# Reshaping a minibinder against a bacterial helicase

A phenylalanine on a strand of this bacterial helicase offers a binder a flat, oily ring to lean on. Around it lie other hydrophobic side chains, along with loops that present a histidine, a second phenylalanine and backbone groups able to form hydrogen bonds. Our starting point is a 74-residue minibinder that meets this surface with its first and third helices.

Target sequence: MPKLNTFDVVIRTGARGPGAAPKWSINGFVVDFEQSKGGTGPGETFEGTANPGSFPHTLLIRGPESGAWDIEEARITYFTQGDQPYAVRLGAVTLDADADLNIWYERPQKVFDV

Starting binder: GYNIKLIEKNMIELAMEFGLSKKEAKKAIKEFEKYAEENYEEDESLPESKQYFRLFDFYFYFVEEYVKERNANQ

Here is the predicted structure of the unmutated complex.
Amino acid sequence: MPKLNTFDVVIRTGARGPGAAPKWSINGFVVDFEQSKGGTGPGETFEGTANPGSFPHTLLIRGPESGAWDIEEARITYFTQGDQPYAVRLGAVTLDADADLNIWYERPQKVFDV
Amino acid sequence: GYNIKLIEKNMIELAMEFGLSKKEAKKAIKEFEKYAEENYEEDESLPESKQYFRLFDFYFYFVEEYVKERNANQ
């Protein structure tokens, strides 16, 4: 499995959104996006960049601590060590304090080499 | 220093994905803690988040070898 140097997200919010920038997590460690613009309010588009520089086993966009976040579409672009960038597009999902967005299972099959 | 409890849930999940039972995963994590005390070189100049990313990468290699040795001894 290659090291994930960076990933970018472009997330479009539908009818309900928290307004604040979301957090993400890798392997259980929750962090803020290092670079971002836009927002997660109704109808807004959030753009974020994260630089894990690590090997993800889990990679999540975290649900808001309160209220609902209606995601109409999320595009995630992955920049892995030694590979071409790869993008996935996820359709509609609603996140909340009990629901996170898994952004790792859409990747090519893992190969655990180092 | 670091606190393994902060990432223990995902450490268990990784070990179980490699084929360990939950009980075996907890044992492997305890062995990792001892192994890391002797072999893991911390980089405290990194932001705290990156320190934990790096620790989990080290654990990844440990559990991979742990499972290979366990399977070879069966």

All structures and binding effects described here are computed predictions, not measurements. Each design is made from, and compared with, the best one so far, called the parent.

## L14K

Binder Leu14, in helix 1, rests against target His57. With lysine in its place, predicted binding is reduced. No reliable bound arrangement emerges, but a flexible, charged side chain may cover the histidine ring less well than leucine does.

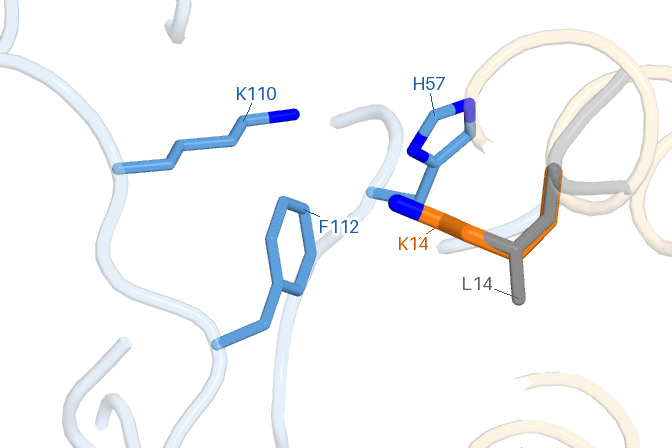
L14K overlaid on the parent's pose near target His57, Lys110 and Phe112, with the old side chain gray, the new one orange and target residues blue. Here and below, any dashes link polar atoms that lie close in one sampled model; the description keeps to bonds found in a majority of the models.

## K50Y/F53D

In helix 3, binder Lys50 hydrogen-bonds to the backbone of target Asn51 and Pro52, while binder Phe53 nestles among target Trp24, Ile26, Phe29, Val31, Pro52 and Ser54. The tyrosine and aspartate replacements come out behind in the prediction, and the binder's placement is uncertain. Burying a charge in that largely oily patch is probably costly, though either change could be responsible.

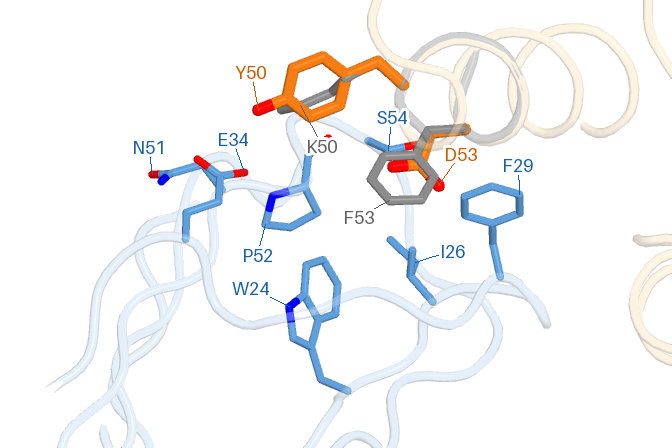
K50Y/F53D overlaid on the parent's pose, with target residues including Ile26, Phe29, Asn51 and Pro52.

## N10E/F60N

Binder Asn10 touches target Asn27 and Gly28 and hydrogen-bonds to Thr58, and binder Phe60 lies against target Met1. Changing them to glutamate and asparagine is predicted to be deleterious. Without a dependable structure, the loss of an amide hydrogen-bond donor and the loss of an aromatic ring are both plausible causes.

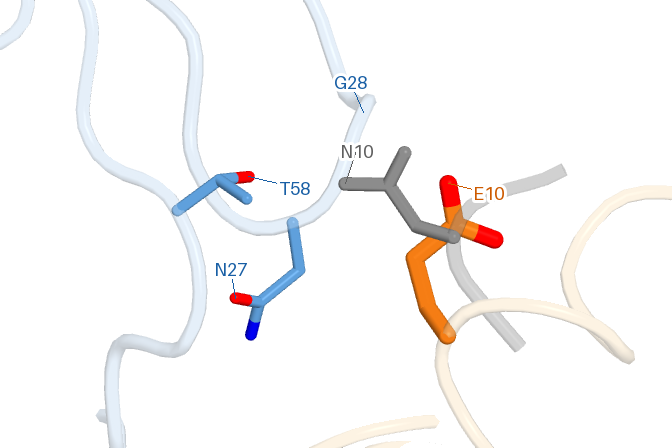
N10E beside target Asn27, Gly28 and Thr58.

## E64L

Binder Glu64, in helix 3, only grazes target Phe112. Leucine here leaves predicted binding essentially unchanged and finds no lasting partner, suggesting a peripheral position. Nearby contacts reshuffle, with binder Phe56 reaching target Phe29 and binder Asn10 losing its bond to target Thr58. The change is not kept.

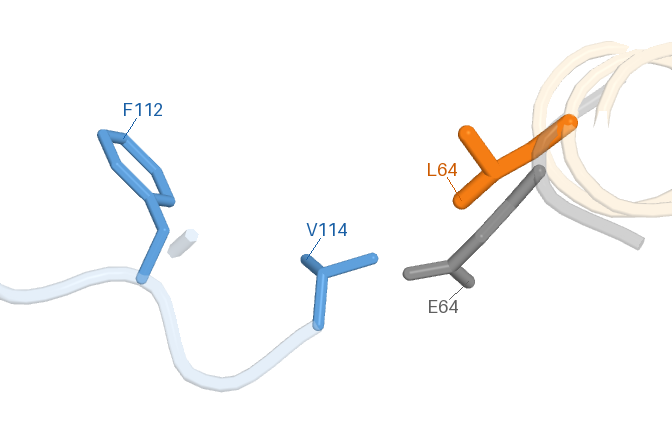
E64L with target Phe112 and Val114.

## Y52M

Methionine replaces binder Tyr52, which leans on target Phe29 from helix 3. The change is predicted to be roughly neutral, so the starting design remains the parent. The tyrosine ring may be dispensable, although the model is too uncertain to show what methionine does.

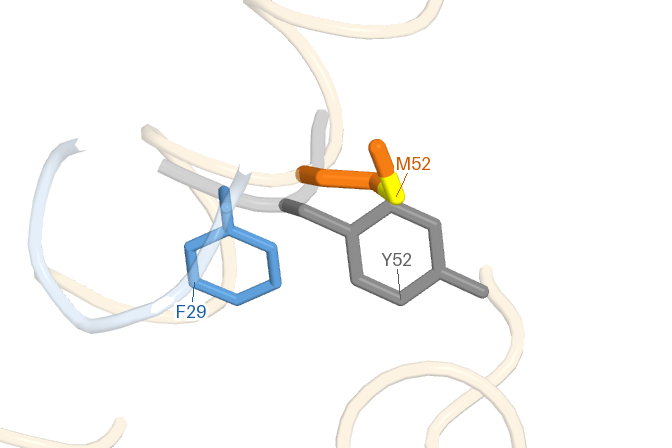
Y52M next to target Phe29.

## S49Q

Binder Ser49, also in helix 3 and touching target Phe29, becomes glutamine. Predicted binding is improved, and this design becomes the parent.

Gln49 lies against target Val31, and the binder shifts. Its Asn10 and Phe56 now meet target Phe29, while Asn10 lets go of target Asn27 and Thr58, and binder Glu17 eases off target His57. The longer side chain may help by reaching the valine and settling the helices differently around Phe29.

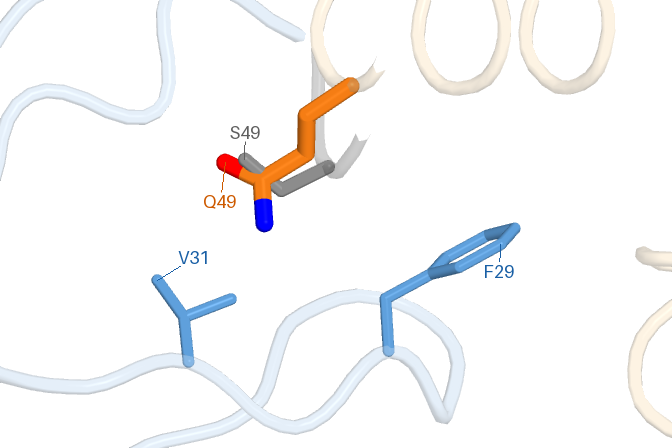
S49Q with target Phe29 and Val31.

## I7Y/F56I

Binder Ile7 and Phe56 approach target Phe29 from different helices, and Phe56 also touches target Asn27. With tyrosine at 7 and isoleucine at 56, the design falls far behind in the prediction and has no trustworthy placement. Enlarging one side chain while shrinking the other may spoil the fit around the target's ring.

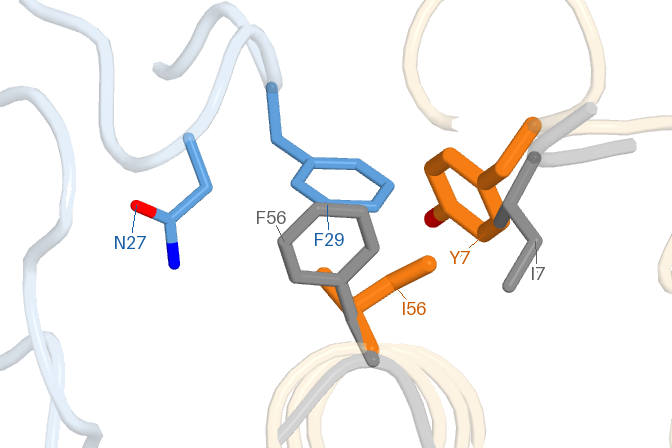
I7Y/F56I overlaid on the parent's pose beside target Asn27 and Phe29.

## F53L

In the parent, binder Phe53 contacts target Ile26, Phe29, Pro52 and Ser54. Substituting leucine sharply reduces predicted binding. The new contacts cannot be read with confidence, but oiliness alone seems insufficient here: leucine lacks the reach and flat face of phenylalanine.

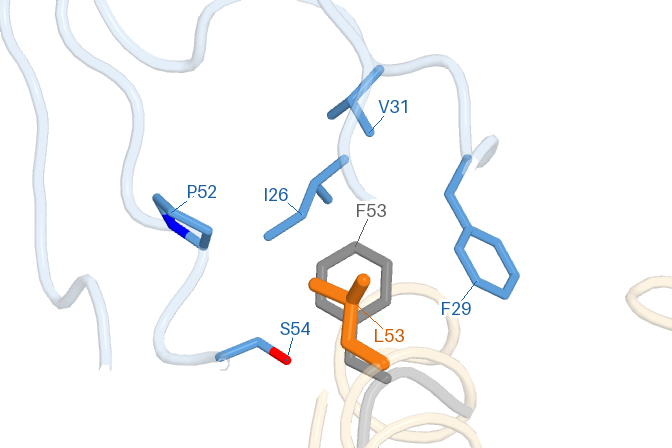
F53L among target Ile26, Phe29, Val31, Pro52 and Ser54.

## E17D

Binder Glu17, in helix 1, now only brushes target His57. Aspartate keeps its charge on a side chain one carbon shorter. The change is predicted to be strongly beneficial and joins S49Q in the parent.

Asp17 sits against His57 and hydrogen-bonds to it. Elsewhere, binder Asn10 gains a bond to the backbone of target Gly28, and binder Asp57 and Tyr61 settle against target Ser54 and Phe55, respectively. The shorter acid probably presents its carboxylate at a better distance, with less flexibility to give up.

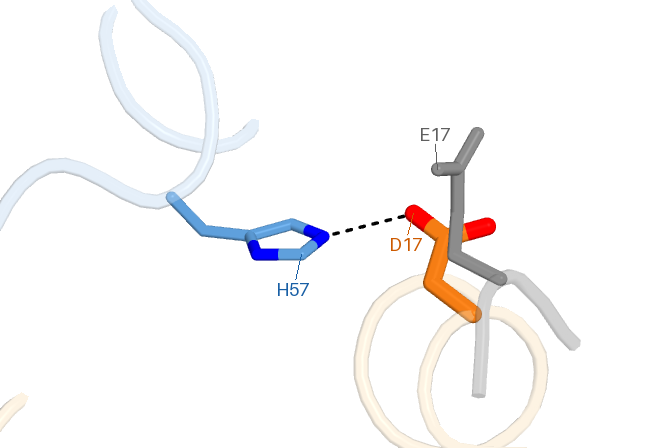
E17D beside target His57.

## F56W

Binder Phe56, resting on target Asn27 and Phe29, grows into tryptophan. Predicted binding is greatly reduced.

Trp56 keeps Asn27, reaches target Phe55 and His57, and hydrogen-bonds to the Phe55 backbone. But the binder moves: its residues 10 and 56 leave target Phe29, although Tyr52 arrives there, and its Phe60 leaves target His57. The larger ring appears to win contacts at the expense of the overall fit.

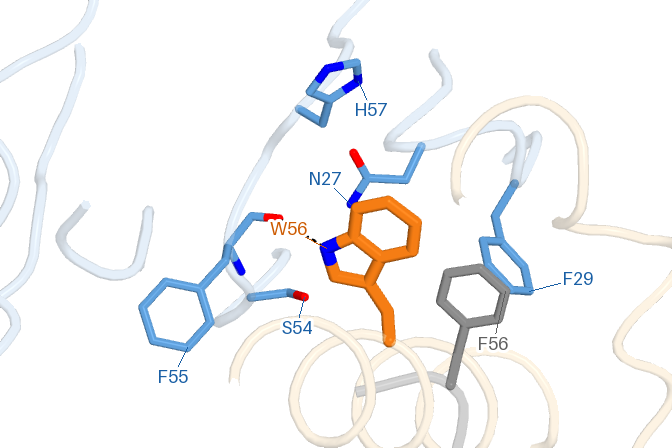
F56W with target Asn27, Phe29, Ser54, Phe55 and His57.

## N10L

Binder Asn10 hydrogen-bonds to the backbone of target Asn27 and Gly28 and touches Phe29. Leucine, similar in size but nonpolar, comes out behind in the prediction. It still contacts Gly28 and Phe29, so the missing hydrogen bonds are the likely cost.

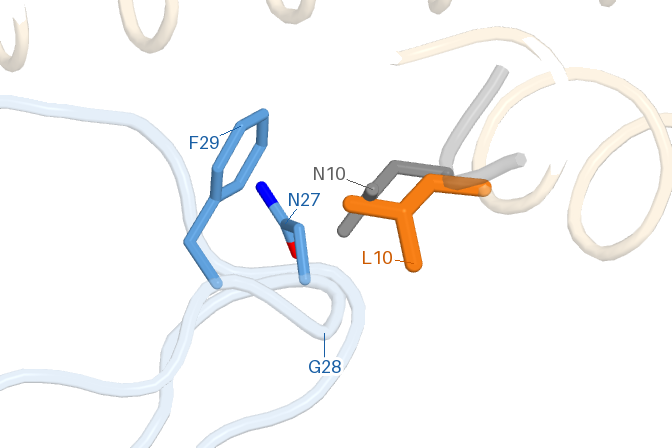
N10L against target Asn27, Gly28 and Phe29.

## E13S/Y61E

Binder Glu13, in helix 1, has no consistent target partner and becomes serine. Binder Tyr61, in helix 3, lies against target Phe55 and becomes glutamate. The pair comes out ahead in the prediction, and both changes are carried forward.

Ser13 likewise makes no regular contact, Glu61 still touches Phe55, and binder Asp57 gains a salt bridge to target Lys3. Moving a negative charge from helix 1 to helix 3 may suit that lysine, but neither change can be credited alone.

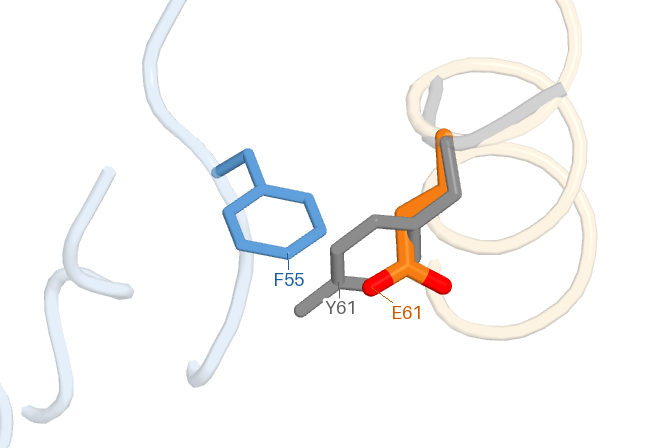
Y61E at target Phe55, with the earlier binder overlaid on the new pose.

## L14M/D57S

Methionine replaces binder Leu14, which covers target His57. Serine replaces binder Asp57, which pairs with target Lys3 and hydrogen-bonds to Ser54 and the Phe55 backbone. Predicted binding drops steeply, and no clear bound structure results. Short, uncharged serine is unlikely to sustain the aspartate's network, though methionine may contribute to the loss.

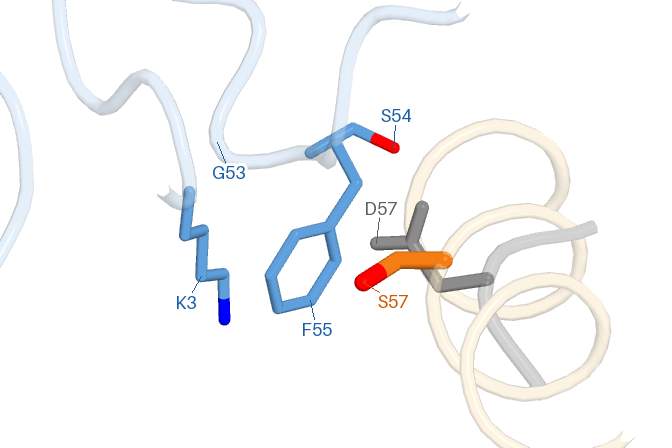
D57S with target Lys3, Gly53, Ser54 and Phe55.

## I7L/F56M

Binder Ile7, on target Phe29, becomes leucine, and binder Phe56, on target Asn27 and Phe29, becomes methionine. Together they are predicted to be strongly deleterious. The binder's position is unresolved, but since both replacements are hydrophobic, shape probably matters at one or both sites.

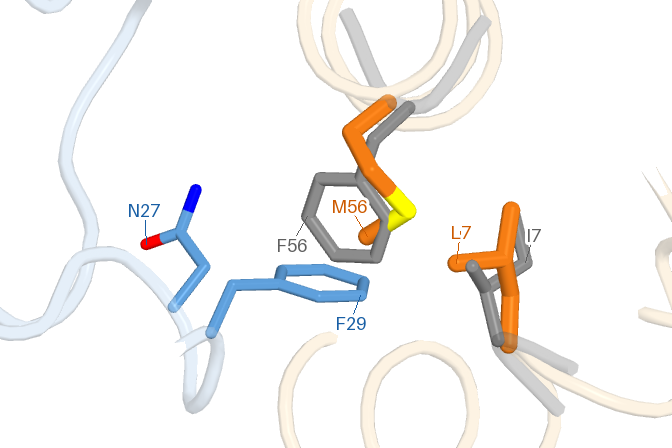
I7L/F56M near target Asn27 and Phe29.

## F56W with E13S/Y61E in place

Tryptophan again replaces binder Phe56, which still contacts target Asn27 and Phe29 in the current parent. The design lands far behind in the prediction. As before, Trp56 bonds to the target Phe55 backbone and leaves Phe29 as the binder shifts. Binder Lys50 also loses its bond to target Pro52, adding to the impression that this ring is too bulky for the parent's fit.

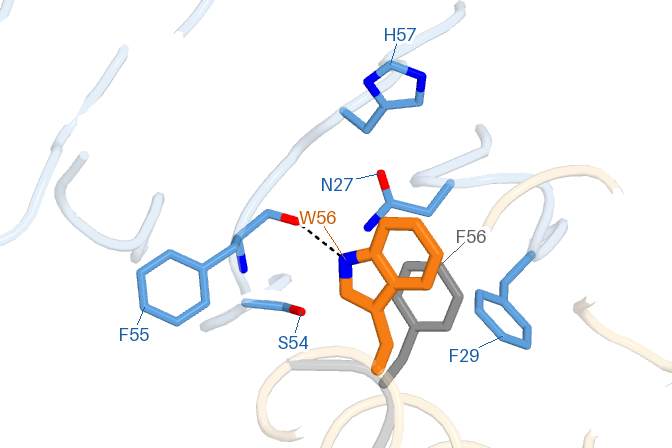
F56W amid target Asn27, Phe29, Ser54, Phe55 and His57.

## F53W

Binder Phe53, now seated on target Ile26 and Phe29, is enlarged to tryptophan. Predicted binding is much reduced.

Trp53 extends to target Trp24, Val31 and Pro52 as well, yet binder Gln49 loses Val31 and binder Asp57 loses its salt bridge to target Lys3. The extra bulk may displace interactions worth more than those it adds.

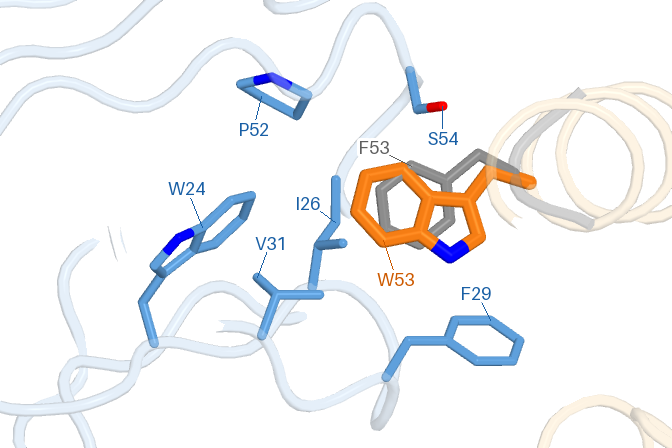
F53W among target Trp24, Ile26, Phe29, Val31, Pro52 and Ser54.

## E13S/E17D/S49Q/Y61E together

The best design overall carries E13S/E17D/S49Q/Y61E. Its predicted binding is greatly improved over the start, and its interface is modelled with confidence.

Final binder: GYNIKLIEKNMISLAMDFGLSKKEAKKAIKEFEKYAEENYEEDESLPEQKQYFRLFDFYFEFVEEYVKERNANQ

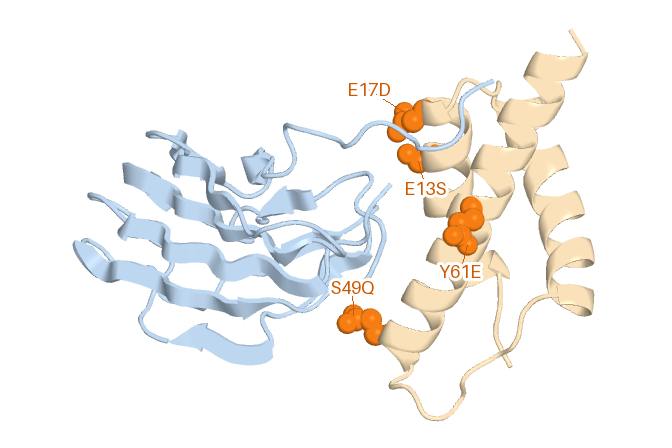
The final complex, with the target pale blue, the binder pale orange and the side chains of E13S/E17D/S49Q/Y61E as orange spheres.

## What this target wants

The predictions favor a closely fitted hydrophobic center around target Phe29, built from binder Ile7, Phe53 and Phe56. Phenylalanine suits position 53 better than leucine or tryptophan, and position 56 better than tryptophan. The case for Ile7 is less direct, since it changes only alongside Phe56.

Around that center, they favor glutamine at binder position 49 to reach target Val31, asparagine at 10 to bond with the target's loop backbone, and leucine at 14 with a short acid at 17 to meet target His57. Binder Asp57 links target Lys3, Ser54 and Phe55, with further contacts from binder Lys50, Phe60 and Glu61, although none of these positions is tested alone. Positions 52 and 64 appear more forgiving.

The changes to avoid, by these predictions, are those that put charge on the hydrophobic contacts at 14 or 53, remove well-placed hydrogen bonds, or resize the central rings, even when a larger ring touches more of the target.